Target, the PAZ domain of protein argonaute 16 from Oryza sativa subsp. japonica: PVFDFLLTNQNVRDIRDIDWPRAKKMLKNLRVKAIHNNMEFKIIGLSDEPCSRQTFPMKVRNGSSEGETVEITVQEYFKSKQVDLTMPYLPCLDVGKPKRPNYVPIELCHMVS

Starting nanobody, numbered sequentially along the chain: EVQLVESGGGLVQPGGSLRLSCAASGFKFSLYFMSWVRQAPGKGLEWVATISPITNLADYVDSVKGRFTISRDNAKKSLYLQMNSLRAEDTAVYYCAKRKPGSRPFDFDYRGQGTLVTVSS

A model of the two together, with the target as the first chain:
């Protein structure tokens, strides 16, 4: 799990003691597997806000080339997928592209070696 | 053109209640987080509350939790703030704000002219 990696890397026992600026630098360009969909990603950063507040535009029409988007928090999105986050106060991993962020809660990610 | 028009402000005694309204036009109201922000005399803007366009899940600054309730009516393109148990420190001009898409909760691209709330004995 990414949490275990961070705890070990910073020699702390509690996720609340993580130095997030340092974690961002350490995580950048590492690879993770998201357990909710089994997809592998490269980390490009962290969200600016916790999962409970970080929004992204979600398409409101399936498969539409001209679909509208609605703003949704990362927490709201995963709740709609029947995933109740246990640590919504933590930042998300950004595993997307610079102009197209893709946020995944850290608690759903495992390091890939 | 985006317009946000606040109303419902006035003079109220401590412990009293007010309900603020905001009429929105010029954008697809149902797609965006909406917020109330306020500015006390001589102070900067303070975020008060935000409400999700999808779930109506609300978030509040700690000082108003349990006293204020944000709500929205997407069909009427309206945003509301029910303010109960008002205190002198709630005195401010209250603004309705449209959150900038993909931004932090306190980033907005539009706000109205505001409505003055004065809490005084």

All structures and binding outcomes described here were computed, not measured.

## Variant 1: K28→R/I54→D

The first variant carried K28→R/I54→D, and predicted binding worsened. In the starting binder, K28 in CDR1 formed a salt bridge with target E68, while I54 in CDR2 lay against target V70 and I72. The variant could not be placed reliably on the target. Arginine kept the positive charge, so a carboxylate beside two hydrophobic side chains seemed the likelier problem, although neither substitution was tested alone. The starting design remained the current lead.

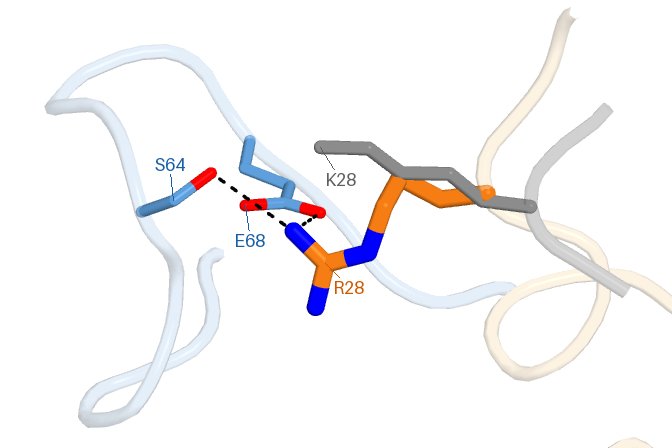
K28→R with target S64 and E68, showing the old side chain in gray, the new one in orange and target residues in blue. Each close-up shows one of several predicted models, with close polar atoms joined by dashes; the text goes by what most predictions agree on, which may be fewer bonds.

## Variant 2: T55→V/G102→R

Owing to T55→V/G102→R, the complex was predicted to weaken. Binder T55 in CDR2 had hydrogen-bonded to target E76, and the backbone of G102 in CDR3 to target E71. Valine lacks threonine's hydroxyl, and arginine adds bulk while restricting the backbone. Either could have been costly, but no dependable pose emerged to distinguish them.

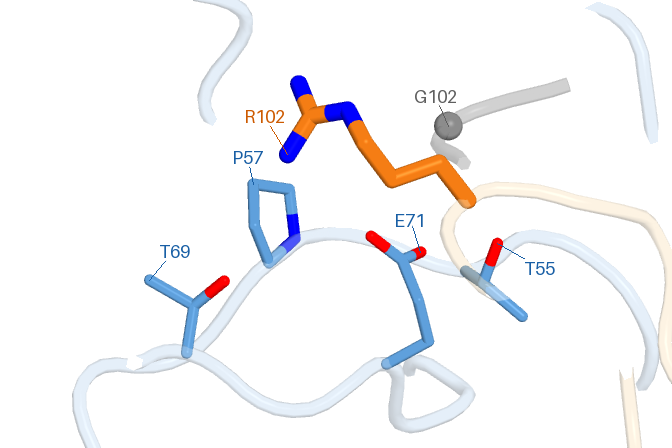
G102→R with target T55, P57, T69 and E71.

## Variant 3: S52→Y/L57→N

When introduced into CDR2, S52→Y/L57→N impaired predicted binding. Binder S52 had donated a hydrogen bond to target E76, which binder L57 only grazed. Tyrosine holds its hydroxyl much farther from the backbone and may have overshot that carboxylate, though the new contacts were unresolved and asparagine may have contributed.

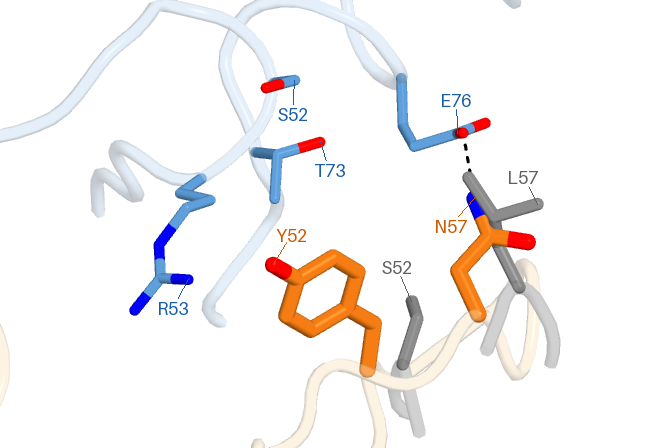
Binder S52→Y/L57→N with the target's S52, R53, T73 and E76.

## Variant 4: I54→Y

The I54→Y variant was predicted to engage the target about as strongly as the current lead did. The tyrosine kept contact with target I72 but exchanged target V70 for M58. Elsewhere, binder K28 stopped resting against target E68 and gained a hydrogen bond to target S65. The hydrophobic patch apparently accommodated a ring without rewarding it, and the substitution was not kept.

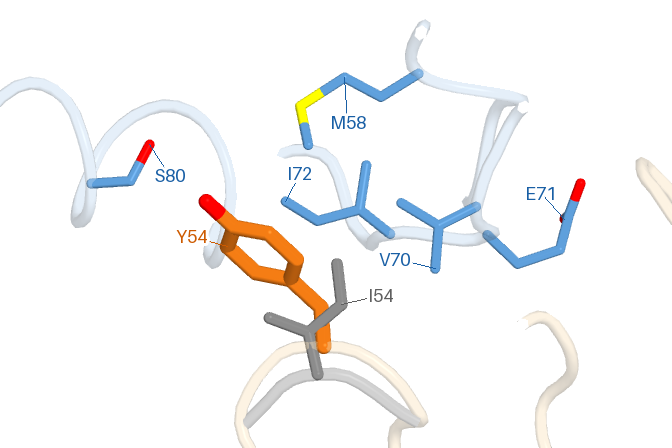
I54→Y with target M58, V70, E71, I72 and S80.

## Variant 5: S52→Y/D59→W

With S52→Y/D59→W, computed binding worsened. These CDR2 positions had supplied a hydrogen bond to target E76 and a salt bridge to target R53, respectively. With bulky aromatics at both, the binder's placement became uncertain. Tryptophan cannot replace aspartate's charge, so a lost ion pair may have compounded crowding at position 52.

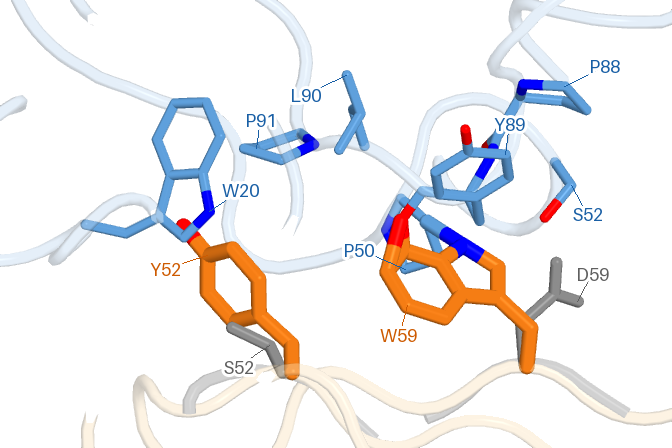
S52→Y/D59→W, with the old binder laid onto the new pose, and target residues including W20, P50, Y89 and L90.

## Variant 6: S52→R/T55→Y

As a result of S52→R/T55→Y, the modelled complex weakened. Both original binder residues had hydrogen-bonded to target E76, and no convincing arrangement was found for their replacements. Arginine can pair with glutamate in principle, but this site may depend on short side chains that hold their hydroxyls close to the loop.

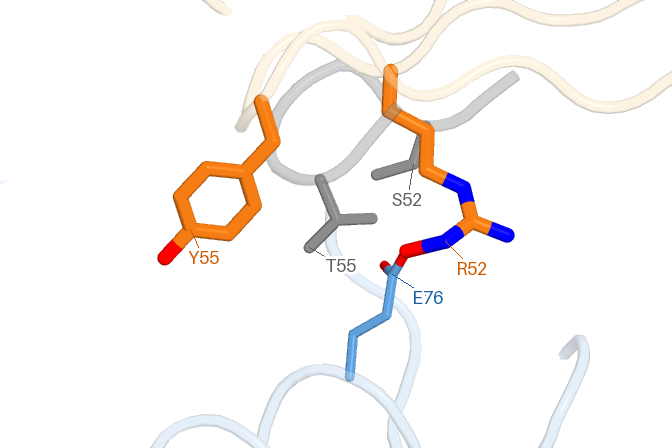
Binder S52→R/T55→Y with target E76.

## Variant 7: I54→W/D59→G

Introducing I54→W/D59→G impaired predicted binding and left the pose undetermined. Tryptophan put a large ring where isoleucine had met target V70 and I72, while glycine removed the carboxylate paired with target R53. Since tyrosine had been tolerated at 54, the missing salt bridge was a plausible cause, although tryptophan's greater size could also have mattered.

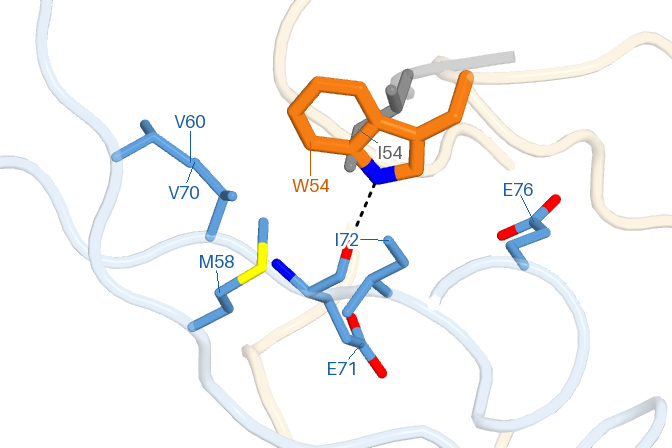
I54→W with target residues including M58, V60, V70 and I72.

## Variant 8: I54→M/D59→Q

The I54→M/D59→Q variant was predicted to engage the target less strongly than the current lead did. Methionine remained hydrophobic, as would suit target V70 and I72, but neutral glutamine could not form a salt bridge with target R53. This again suggested a role for binder D59, without a trustworthy structure to confirm it.

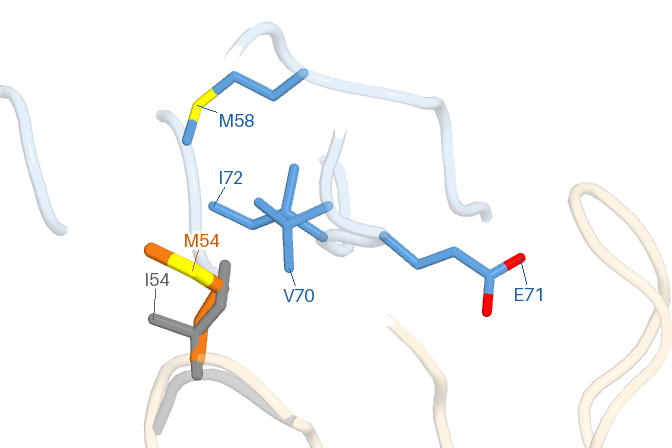
I54→M with target M58, V70, E71 and I72.

## Variant 9: I54→F/L57→H

For I54→F/L57→H, the prediction was poorer binding. Binder I54 had sat against target V70 and I72, with L57 at the fringe of the interface by target E76. The variant had no well-defined pose. The old contacts did not explain this loss, given how closely phenylalanine resembles the tolerated tyrosine.

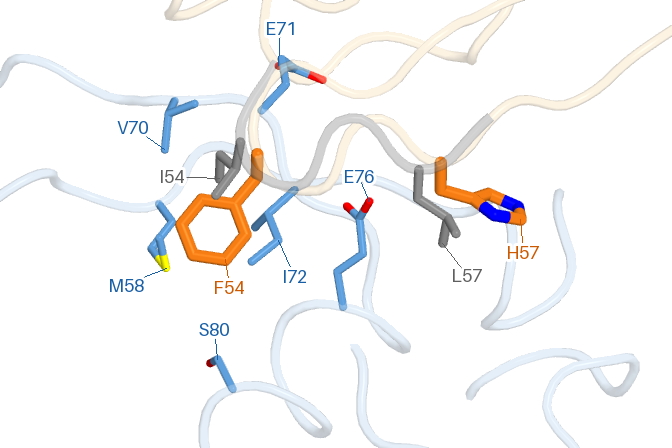
I54→F/L57→H with target residues including M58, V70, I72 and E76.

## Variant 10: L31→K/S52→Y

Owing to L31→K/S52→Y, the complex was expected to weaken. L31 in CDR1 had leaned on target E68 and V70 and made a backbone-to-backbone hydrogen bond with target E71. The new contacts could not be established. Lysine seemed compatible with those acidic neighbours, so suspicion fell on replacing binder S52, the partner of target E76, with a tyrosine already seen in other unfavorable pairs.

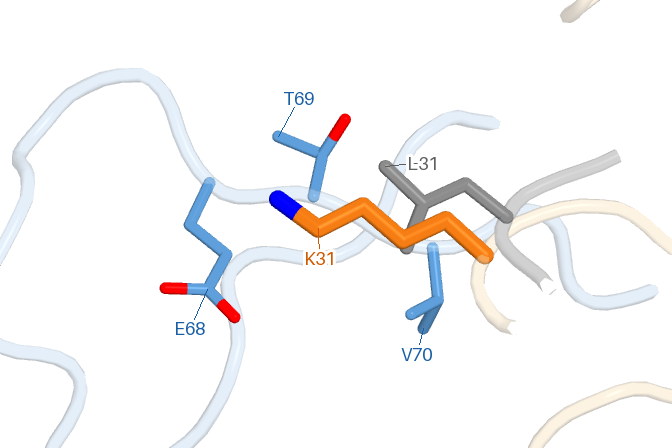
L31→K with target E68, T69 and V70.

## Variant 11: S52→H/D59→E

When made in the binder, S52→H/D59→E reduced predicted binding, and no reliable geometry emerged. Histidine put a ring in place of the small hydroxyl facing target E76. Glutamate preserved the charge facing target R53 but lengthened its reach. Keeping polarity and charge was not enough, perhaps because these contacts also depended on side-chain length.

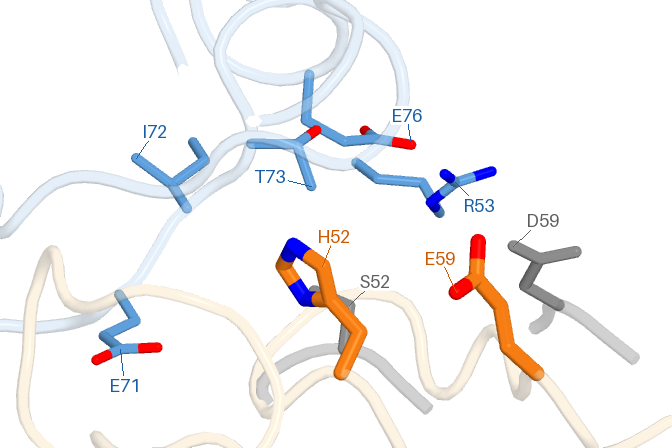
S52→H/D59→E with target R53, E71, I72, T73 and E76.

## Variant 12: P101→G

The P101→G variant probably engaged the target less strongly than the current lead, according to the prediction. P101 in CDR3 had only brushed target E71, yet the glycine variant lacked a clear pose. Proline may have helped by stiffening the loop. The starting design was still the current lead.

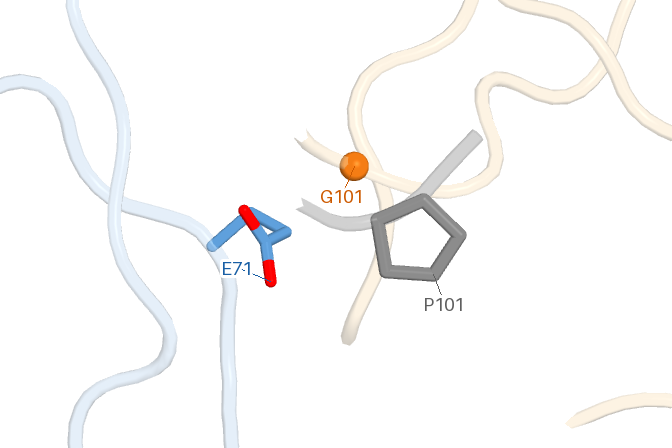
P101→G with target E71.

## Variant 13: L31→R/I54→L

With L31→R/I54→L, predicted binding improved. Binder R31 retained leucine's contacts with target E68, V70 and E71, and also lay against target T69, hydrogen-bonding to its backbone. Binder L54 still met target V70 and I72.

In CDR3, P101 settled against target E71 and the G102 backbone gained a hydrogen bond to target T55, which binder R99 no longer contacted. Binder K28 lost its close packing with target E68. Arginine's long, hydrogen-bonding side chain offered a plausible explanation, but its effect was not separated from leucine's. This variant became the current lead.

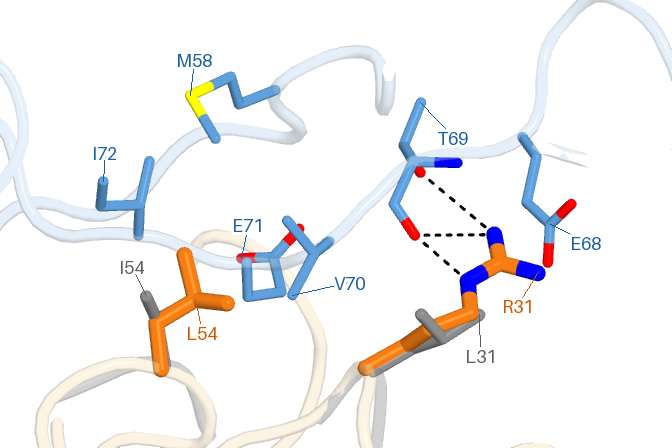
L31→R/I54→L with target M58, E68, T69, V70, E71 and I72.

## Variant 14: F106→G

Owing to F106→G, the modelled complex strengthened greatly. Neither phenylalanine nor glycine at this CDR3 position made a persistent contact with the target, so direct interactions did not explain the gain. Removing the ring or freeing the backbone may have let the loop sit more favorably. The substitution was carried forward.

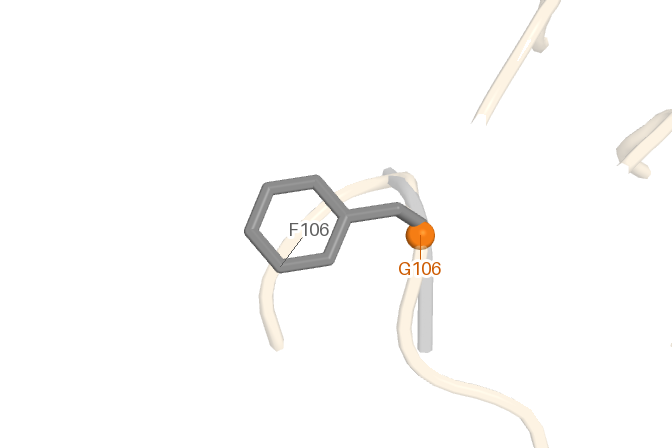
F106→G, with no target residue close enough to be drawn.

## Variant 15: L57→Q/R104→K

When added to the current lead, L57→Q/R104→K slightly improved predicted binding. Binder L57 had by then come to rest against target E76, whereas glutamine only skimmed target Q75 and E76. In CDR3, lysine lay against target E49 as arginine had. A polar residue may have suited that polar rim better than leucine, but the small gain could not be assigned to either substitution. Both were kept.

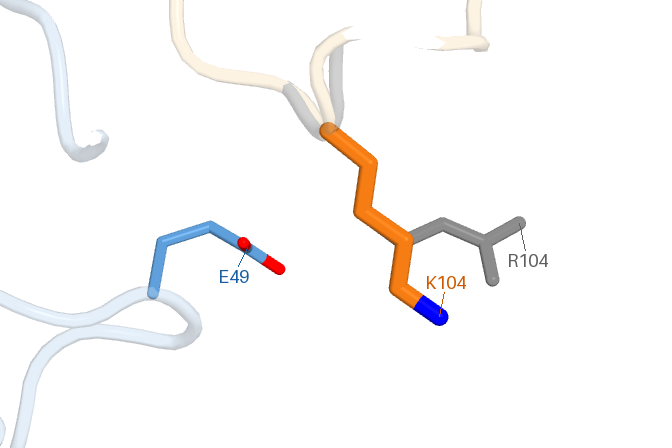
R104→K with target E49.

## The resulting design

The best design overall carried L31→R/I54→L/L57→Q/R104→K/F106→G: EVQLVESGGGLVQPGGSLRLSCAASGFKFSRYFMSWVRQAPGKGLEWVATISPLTNQADYVDSVKGRFTISRDNAKKSLYLQMNSLRAEDTAVYYCAKRKPGSKPGDFDYRGQGTLVTVSS

It was predicted to bind far better than the starting nanobody, with moderate confidence in the modelled interface.

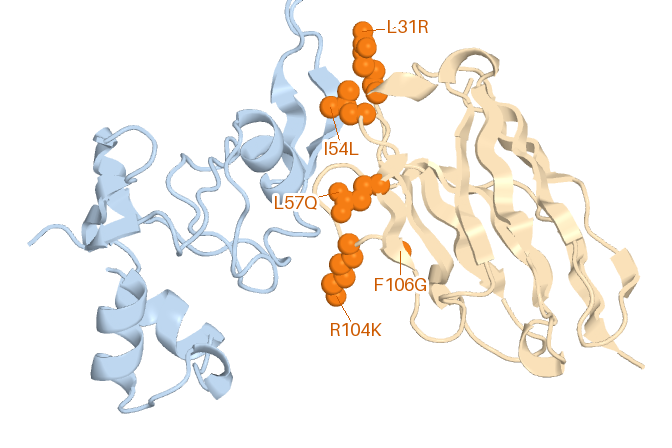
The whole final complex, with the target in pale blue, the binder in pale orange and side chains that differ from the start as orange spheres.

## What this target wants

The predictions favored a binder that covered the target's T69–T73 strand and paired with the charges around it. In the final model, binder F33 lay against target T55, E71, I72 and T73, binder P53 against target V70, and binder L54 against target V70 and I72. Leucine or isoleucine suited position 54, and tyrosine was tolerated. Binder R31 held target E71 backbone to backbone and joined K28 in forming salt bridges with target E68, supporting long, basic side chains in CDR1.

In CDR2, the predictions favored small hydroxyl residues at 52 and 55 for target E76, and aspartate at 59 for target R53. That arginine also met framework W47 and CDR3 P105, while its backbone hydrogen-bonded to binder R99. Elsewhere in CDR3, the favored arrangement had P101 against target E71, the G102 backbone bonded to target Q54 and T55, and a basic residue at 104 beside target E49. Glycine at 106 gave the clearest predicted gain despite lying outside the interface.

The predictions argued against enlarging binder S52, replacing binder T55 or D59, putting a charge at 54 or adding bulk at 102, although each warning rested on paired substitutions. Exchanging binder P101 for glycine was probably unfavorable as well.